# Antibody Fv design against a Pseudoxanthomonas DUF1508 protein

The target was a DUF1508 domain-containing protein from Pseudoxanthomas.

Target sequence: MGVRTITDNGHSLTVQTVEKTDTLGATYWQGRAMFRVADARARVDVVTTARHATRESAEEAALALARRNGWGAS

Starting Fv, numbered sequentially along each chain: VH: QVQLQHSGGGLEQPGGSLRISCAASGFTVSPLLSSWVRQAPGKGLQWVSTINWIVGTKHYADSVRGRFTVSRDTSKNMVYLQMNSLRVEDTALYYCVKDRNLDFFWGQGTLVTVSS VL: DIQMTQSPATLSVSPGETVTLSCRASQSILSFVAWYRHKAGQAPMILVSGADNRASGAPARFSGSGYGTEFTLTITSLQSEDFAVYYCLQSLTNTFTFGQGTKVEVK

Modelled complex:
Amino acid sequence: MGVRTITDNGHSLTVQTVEKTDTLGATYWQGRAMFRVADARARVDVVTTARHATRESAEEAALALARRNGWGAS
Amino acid sequence: QVQLQHSGGGLEQPGGSLRISCAASGFTVSPLLSSWVRQAPGKGLQWVSTINWIVGTKHYADSVRGRFTVSRDTSKNMVYLQMNSLRVEDTALYYCVKDRNLDFFWGQGTLVTVSS
Amino acid sequence: DIQMTQSPATLSVSPGETVTLSCRASQSILSFVAWYRHKAGQAPMILVSGADNRASGAPARFSGSGYGTEFTLTITSLQSEDFAVYYCLQSLTNTFTFGQGTKVEVK
Repeated sequence: MGVRTITDNGHSLTVQTVEKTDTLGATYWQGRAMFRVADARARVDVVTTARHATRESAEEAALALARRNGWGAS
Repeated sequence: QVQLQHSGGGLEQPGGSLRISCAASGFTVSPLLSSWVRQAPGKGLQWVSTINWIVGTKHYADSVRGRFTVSRDTSKNMVYLQMNSLRVEDTALYYCVKDRNLDFFWGQGTLVTVSS
Repeated sequence: DIQMTQSPATLSVSPGETVTLSCRASQSILSFVAWYRHKAGQAPMILVSGADNRASGAPARFSGSGYGTEFTLTITSLQSEDFAVYYCLQSLTNTFTFGQGTKVEVK
């Protein structure tokens, strides 16, 4: 499991990457993005649902998911 | 059970205005994005507008920018599309689409007809 | 804007066949693609989101795959209700973009 905090213009994002094993023993990664919006009043917690082959691609997708869901907006 | 209930719609003349609405219920976690998607007769699906539920940022397709306004009322779980300066090409079935974490929910749509 | 290109435009097949539909994005959309089945007179039905996540209520015969710019939807053992138009949608951005559709029709 990896955890990274990214700060951009005072907006913090926590990205978590988790390695998982399916019922057949194959491994994959998922990404999770956690951040606050509306002057820290609302918390957003979202998970990528795709099976990522690498930690880096799961992290990239989690960052993209955060931006899609409002991270960094006013 | 998630439900997206449409209201508004109907017949209007070119240059006229209409407001259509979408009421949401049954979500266990509030959706973060609300979108309007339309389908003109015989055509494919076309995205119209999106509003972020929490932050309130708005986006519009070029074909409607300056004429349509998307808005929300968080206390009533409502999303609205104010359509001004209507054109015949705005005739379509308008769908409310909501999502969080890529779970998409579609309403049944409301018909807007613009004709002389 | 991100362009979504579907192929083929029309696919003529028999019930029971297995088919694969393709969707290409003009730039990387990571895994942010959804697939819909649209039958005339009905609201679009979501089949797959996040490239490979079958939607709740979608039949098990539907599966998706892909990453980056190339995506596929596979339908095993086509049923009568599967003769319809299929759309892919990029959901990476708030400006959502649909492909032009693939019509799956009976041979």

All structures and outcomes were computational predictions, and none was confirmed by experiment.

## Light-chain CDR-L1 and CDR-L2

The first step put glutamate in place of light-chain Asp52, and the variant scored below the starting design. The aspartate had only grazed target Thr49, Ala50 and Arg51, and the glutamate made no consistent contact at all. Lengthening the acidic side chain thus produced no salt bridge with the nearby arginine, and the change was dropped.

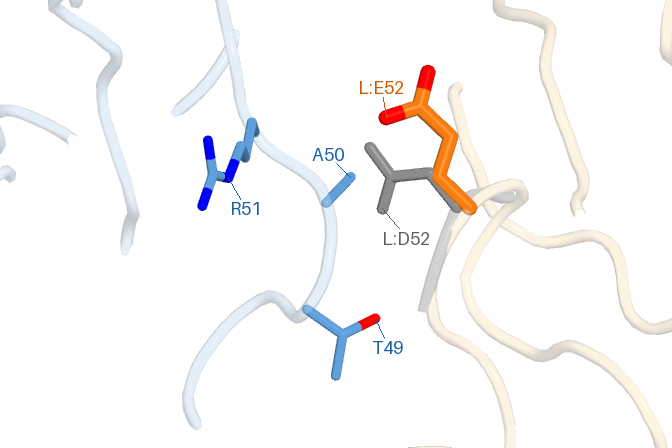
Glutamate (orange) in place of light-chain Asp52 (gray), with target Thr49, Ala50 and Arg51 in blue. Dashes in these pictures mark polar contacts in a single prediction; the description keeps to bonds found in a majority of the models.

Leucine in place of light-chain Ser31 underperformed the starting design in silico. The serine had lain at the edge of contact with target Ala50 and His52, whereas the leucine packed against both. This added contact did not explain the decline, and the serine was kept.

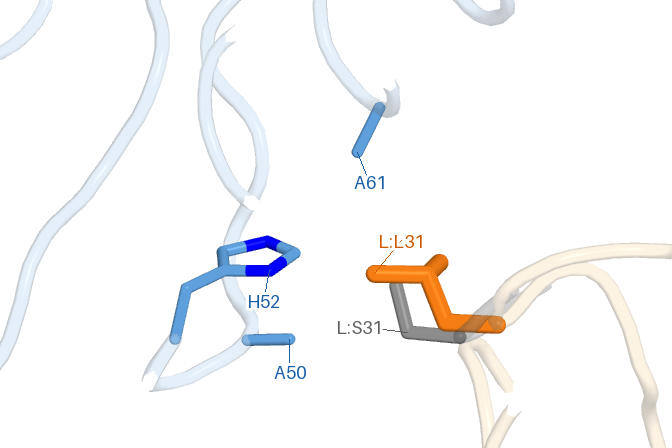
Leucine in place of light-chain Ser31, with target Ala50, His52 and Ala61.

## The target helix and the loop around target Arg51

The next step combined isoleucine in place of heavy-chain Leu32 with glutamate in place of heavy-chain Asp99, and the pair was predicted to bind better than the start. In CDR-H1, the isoleucine rested against target Asn69 as the leucine had. In CDR-H3, the glutamate preserved the salt bridge to target Arg68. Light-chain Asp52 also came to pack against target Arg51. The altered branching or the longer acid may have suited the end of the target helix, but neither change was tested alone. Both were carried forward in the working design.

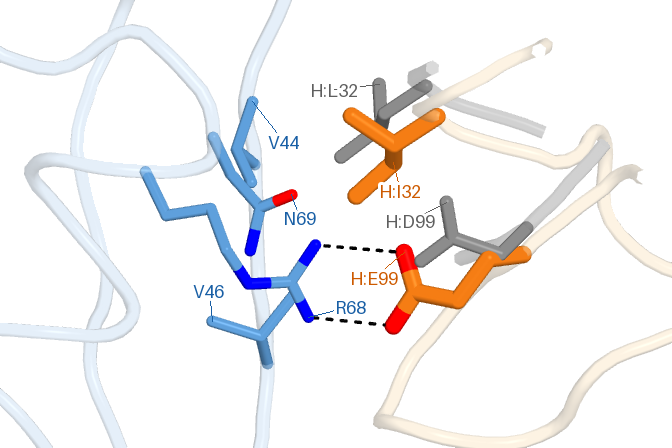
Isoleucine in place of heavy-chain Leu32 and glutamate in place of heavy-chain Asp99, with target Val44, Val46, Arg68 and Asn69.

With asparagine in place of light-chain Asp52, the variant scored above the working design. This CDR-L2 residue still lay against target Arg51 and now also formed a hydrogen bond to its backbone. An amide can donate a hydrogen bond where a carboxylate cannot, which plausibly accounted for the gain. Elsewhere, light-chain Tyr67 gained a hydrogen bond to target Glu60, while heavy-chain Ile54 lost its packing with target Val37. The asparagine was adopted.

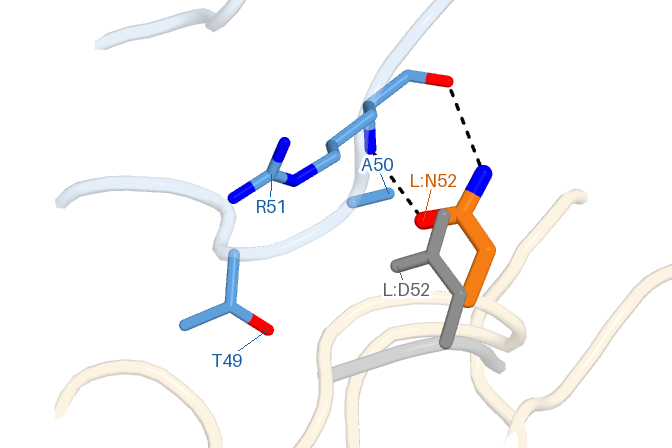
Asparagine in place of light-chain Asp52, with target Thr49, Ala50 and Arg51.

Phenylalanine in place of light-chain Ser31 was predicted to bind worse than the working design. The ring reached target Thr48, Ala50, His52 and Ala61, well beyond the faint contacts of the serine. However, light-chain Phe32, Asn52 and Tyr67 lost their packing against target Ala61, Arg51 and Ser57, respectively. The ring may have made room for itself at its neighbours' expense, and it was not retained.

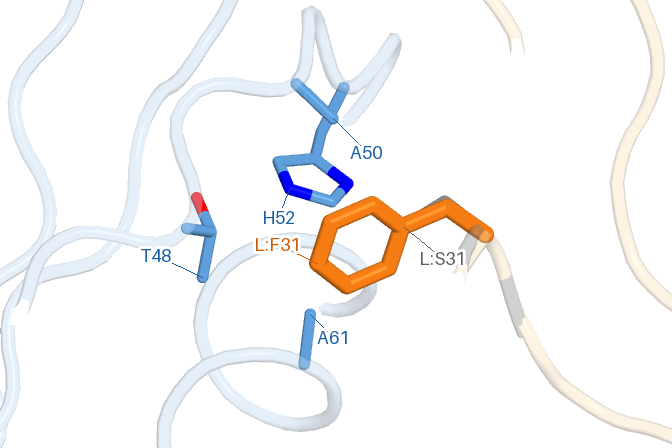
Phenylalanine in place of light-chain Ser31, with target Thr48, Ala50, His52 and Ala61.

## CDR-H2, CDR-H3 and CDR-L1

Threonine in place of heavy-chain Val55 scored level with the working design. The two side chains have similar shapes, and each sat against Val37 on a target strand. This CDR-H2 site appeared to tolerate a hydroxyl without profiting from it, and the valine stayed.

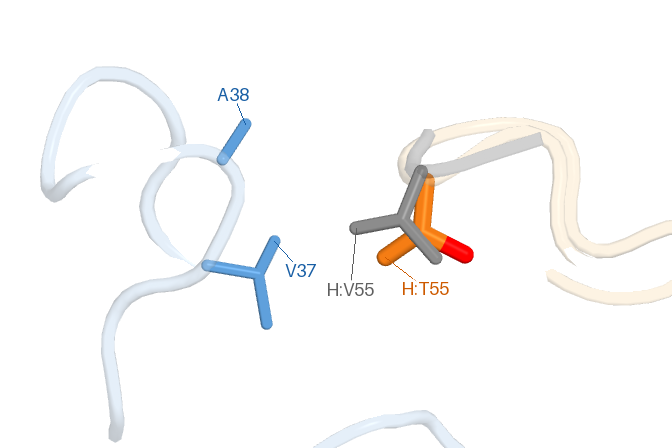
Threonine in place of heavy-chain Val55, with target Val37 and Ala38.

A variant with glycine in place of heavy-chain Asn101 underperformed in silico. The asparagine had packed against target Val46 and Val47 and formed a hydrogen bond to the Val47 backbone. Glycine only brushed target Val46, Leu65 and Asn69, and heavy-chain Arg100 lost its hydrogen bond to the backbone of target Asp45. Removing the side chain probably loosened the hold of CDR-H3 on this strand, despite new packing by heavy-chain Ile54 and Leu102. The change was rejected.

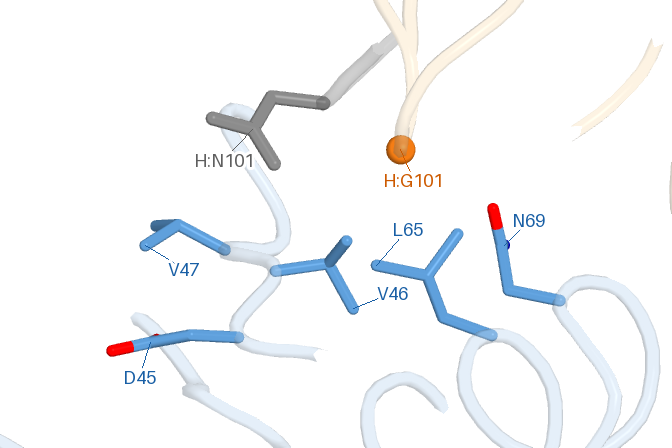
Glycine in place of heavy-chain Asn101, with target Asp45, Val46, Val47, Leu65 and Asn69.

Threonine in place of heavy-chain Val55, now paired with asparagine in place of light-chain Ser31, left predicted binding about the same. The threonine again preserved the contact with target Val37. The asparagine settled against target His52, which the serine had only skimmed, while light-chain Asn52 lost its packing with target Arg51. These shifts may have offset each other, and neither change was kept.

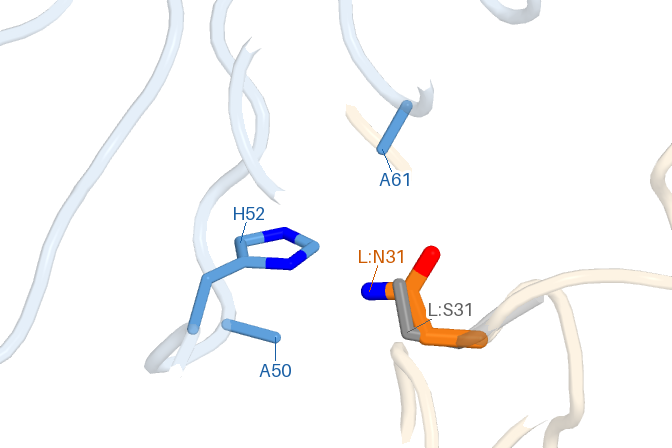
Asparagine in place of light-chain Ser31, with target Ala50, His52 and Ala61.

Isoleucine in place of heavy-chain Val55, together with tyrosine in place of heavy-chain Leu102, scored below the working design. The isoleucine maintained the contact with target Val37. The leucine had made only marginal contact with target Thr49 and Arg68, whereas the tyrosine pressed against Thr49 and Leu65. Light-chain Tyr67 meanwhile lost its packing with target Ser57. The decline could not be assigned to either change, and both were discarded.

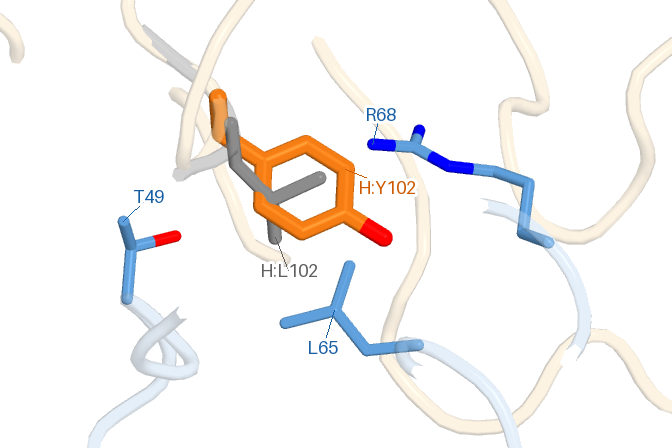
Tyrosine in place of heavy-chain Leu102, with target Thr49, Leu65 and Arg68.

## The CDR3 loops

Proline in place of light-chain Thr95 outperformed the working design in silico. Neither residue made lasting contact with the target, but the contacts around target Arg68 shifted. Light-chain Phe32 gained packing against the arginine and light-chain Ser91 gained a hydrogen bond to it, while heavy-chain Leu33 lost its packing there and light-chain Asn94 lost a hydrogen bond to the arginine's backbone. Heavy-chain Ile54 also returned to target Val37. Proline restricts the backbone, so it may have acted indirectly by shaping CDR-L3. It joined the working design.

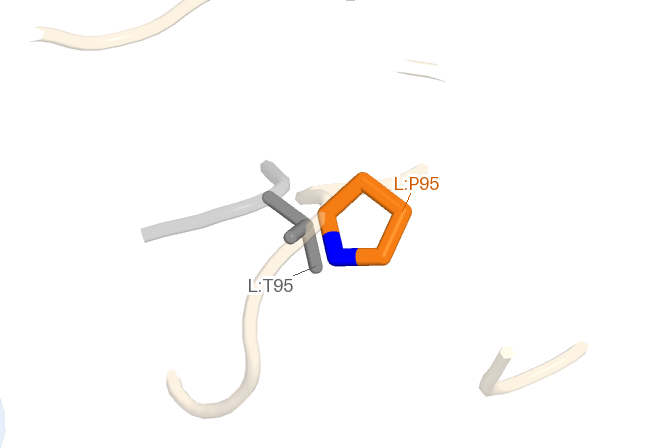
Proline in place of light-chain Thr95, with no target residue near enough to be shown.

With leucine in place of heavy-chain Asn101, the design was predicted to bind far worse. Leucine still lay against target Val46 but lost both the packing and the backbone hydrogen bond at Val47. Heavy-chain Arg100 also lost its contacts with target Asp45 and Val46, and light-chain Ser49 lost its hydrogen bond to target Thr49. Together with the glycine result, this suggested that the strand needed a polar partner for its backbone despite its hydrophobic side chains. The asparagine remained.

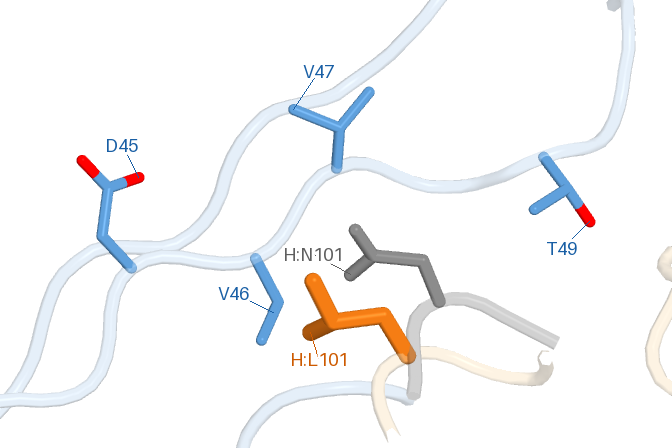
Leucine in place of heavy-chain Asn101, with target Asp45, Val46, Val47 and Thr49.

## Light-chain contacts with the target loop and helix

Isoleucine in place of light-chain Ser31 scored on a par with the working design and was not adopted. It turned the serine's glancing contacts with target Ala50, His52 and Ala61 into close packing, while light-chain Ser49 lost its hydrogen bond to target Thr49. Filling this space again brought no benefit, although the contacts did not show why isoleucine was tolerated when leucine, in an earlier design, was not.

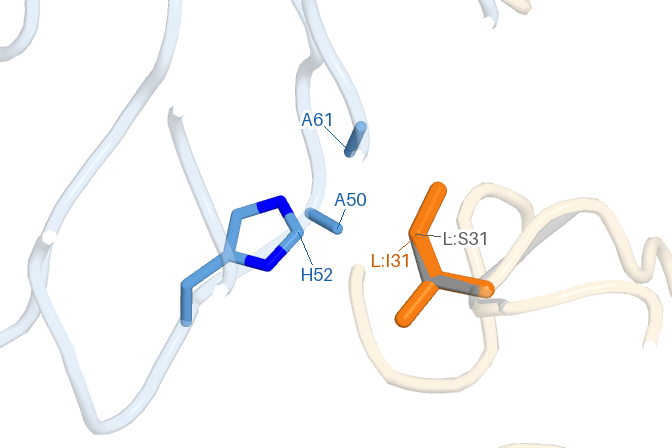
Isoleucine in place of light-chain Ser31, with target Ala50, His52 and Ala61.

Serine in place of light-chain Asn52 underperformed in silico. The packing and backbone hydrogen bond at target Arg51 gave way to slight contact with Ala50 and Arg51. Heavy-chain Arg100 also lost its packing with target Val46, and light-chain Ser49 its bond to target Thr49. Serine can donate a hydrogen bond but was probably too short to do so here, and the asparagine was retained.

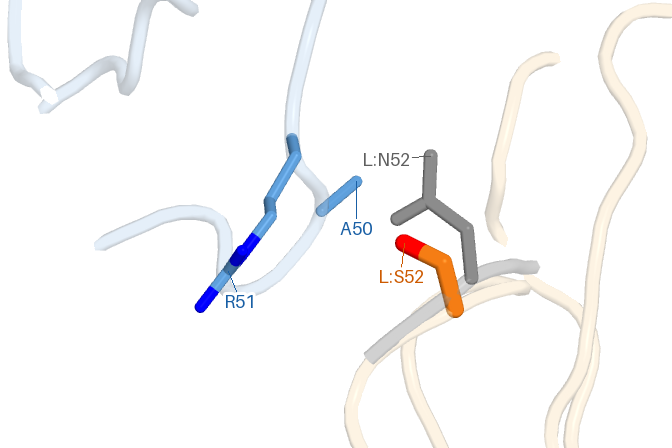
Serine in place of light-chain Asn52, with target Ala50 and Arg51.

Threonine in place of light-chain Asn53 was predicted to bind about as well as the working design. It packed against target Thr49 as the asparagine had and added a hydrogen bond to that residue's backbone. The backbone of light-chain Gly50 also bonded to target Thr49. The new bonds may only have repaid the cost of displacing water, and the change was not carried forward.

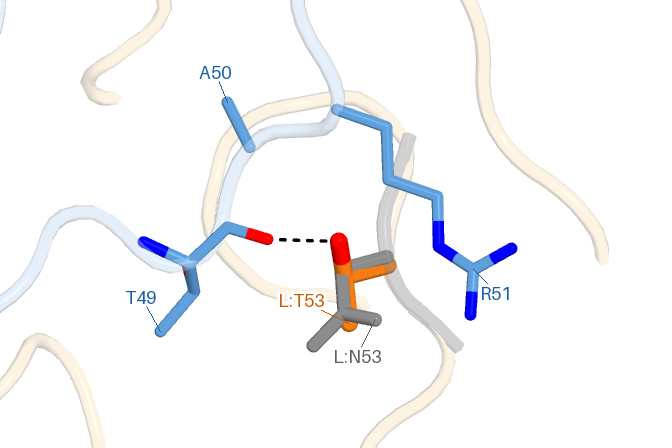
Threonine in place of light-chain Asn53, with target Thr49, Ala50 and Arg51.

A variant with serine in place of light-chain Phe96 scored far below the working design. The phenylalanine had only grazed target Arg68, whereas the serine formed a hydrogen bond to it. Heavy-chain Leu33 and Leu102 gained packing on the target helix, but light-chain Phe32, light-chain Tyr67 and heavy-chain Arg100 lost theirs with target Arg68, Ser57 and Val46, respectively. Such scattered shifts suggested that the ring supported the arrangement of the binding loops, and it was kept.

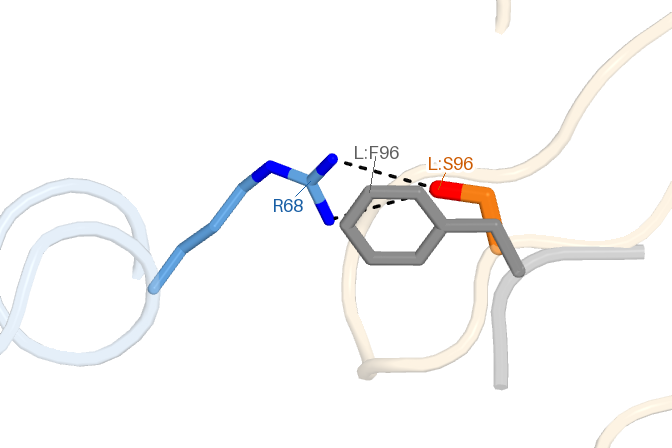
Serine in place of light-chain Phe96, with target Arg68.

## The whole interface

The best design carried heavy-chain Ile32 and Glu99 with light-chain Asn52 and Pro95. It was predicted to bind far better than the start, and its interface was modelled with confidence.

Final design: VH: QVQLQHSGGGLEQPGGSLRISCAASGFTVSPILSSWVRQAPGKGLQWVSTINWIVGTKHYADSVRGRFTVSRDTSKNMVYLQMNSLRVEDTALYYCVKERNLDFFWGQGTLVTVSS VL: DIQMTQSPATLSVSPGETVTLSCRASQSILSFVAWYRHKAGQAPMILVSGANNRASGAPARFSGSGYGTEFTLTITSLQSEDFAVYYCLQSLTNPFTFGQGTKVEVK

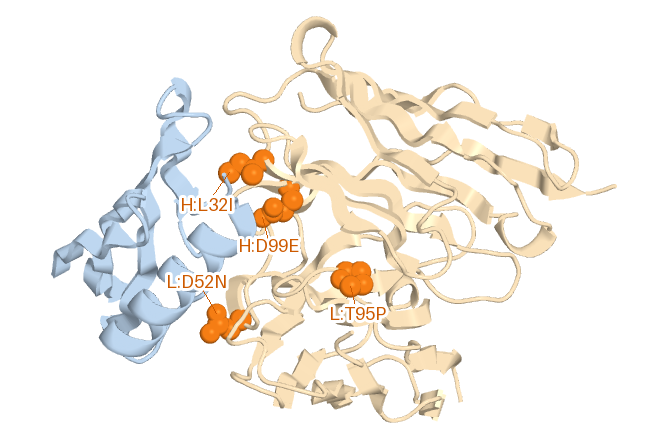
The final complex, with the target in pale blue, the binder in pale orange and the side chains that differ from the start as orange spheres.

The predictions favored amide side chains that could reach the target backbone: heavy-chain Asn101 at target Val47 and light-chain Asn52 at target Arg51. Around target Arg68, the preferred design supplied an acid at heavy-chain position 99, an aromatic ring at light-chain position 32 and hydrogen bonds from light-chain Ser91. Heavy-chain Glu99 was favored as a pair with heavy-chain Ile32, which lay against target Asn69. Heavy-chain Ile54 and Val55 covered target Val37, with threonine tolerated at position 55. Light-chain Pro95 and Phe96 were favored despite little direct contact, probably as structural supports.

The predictions argued against glycine or leucine at heavy-chain position 101, acids or serine at light-chain position 52, and serine at light-chain position 96. At light-chain position 31, a small serine sufficed, and leucine and phenylalanine were disfavored even though they touched more of the target.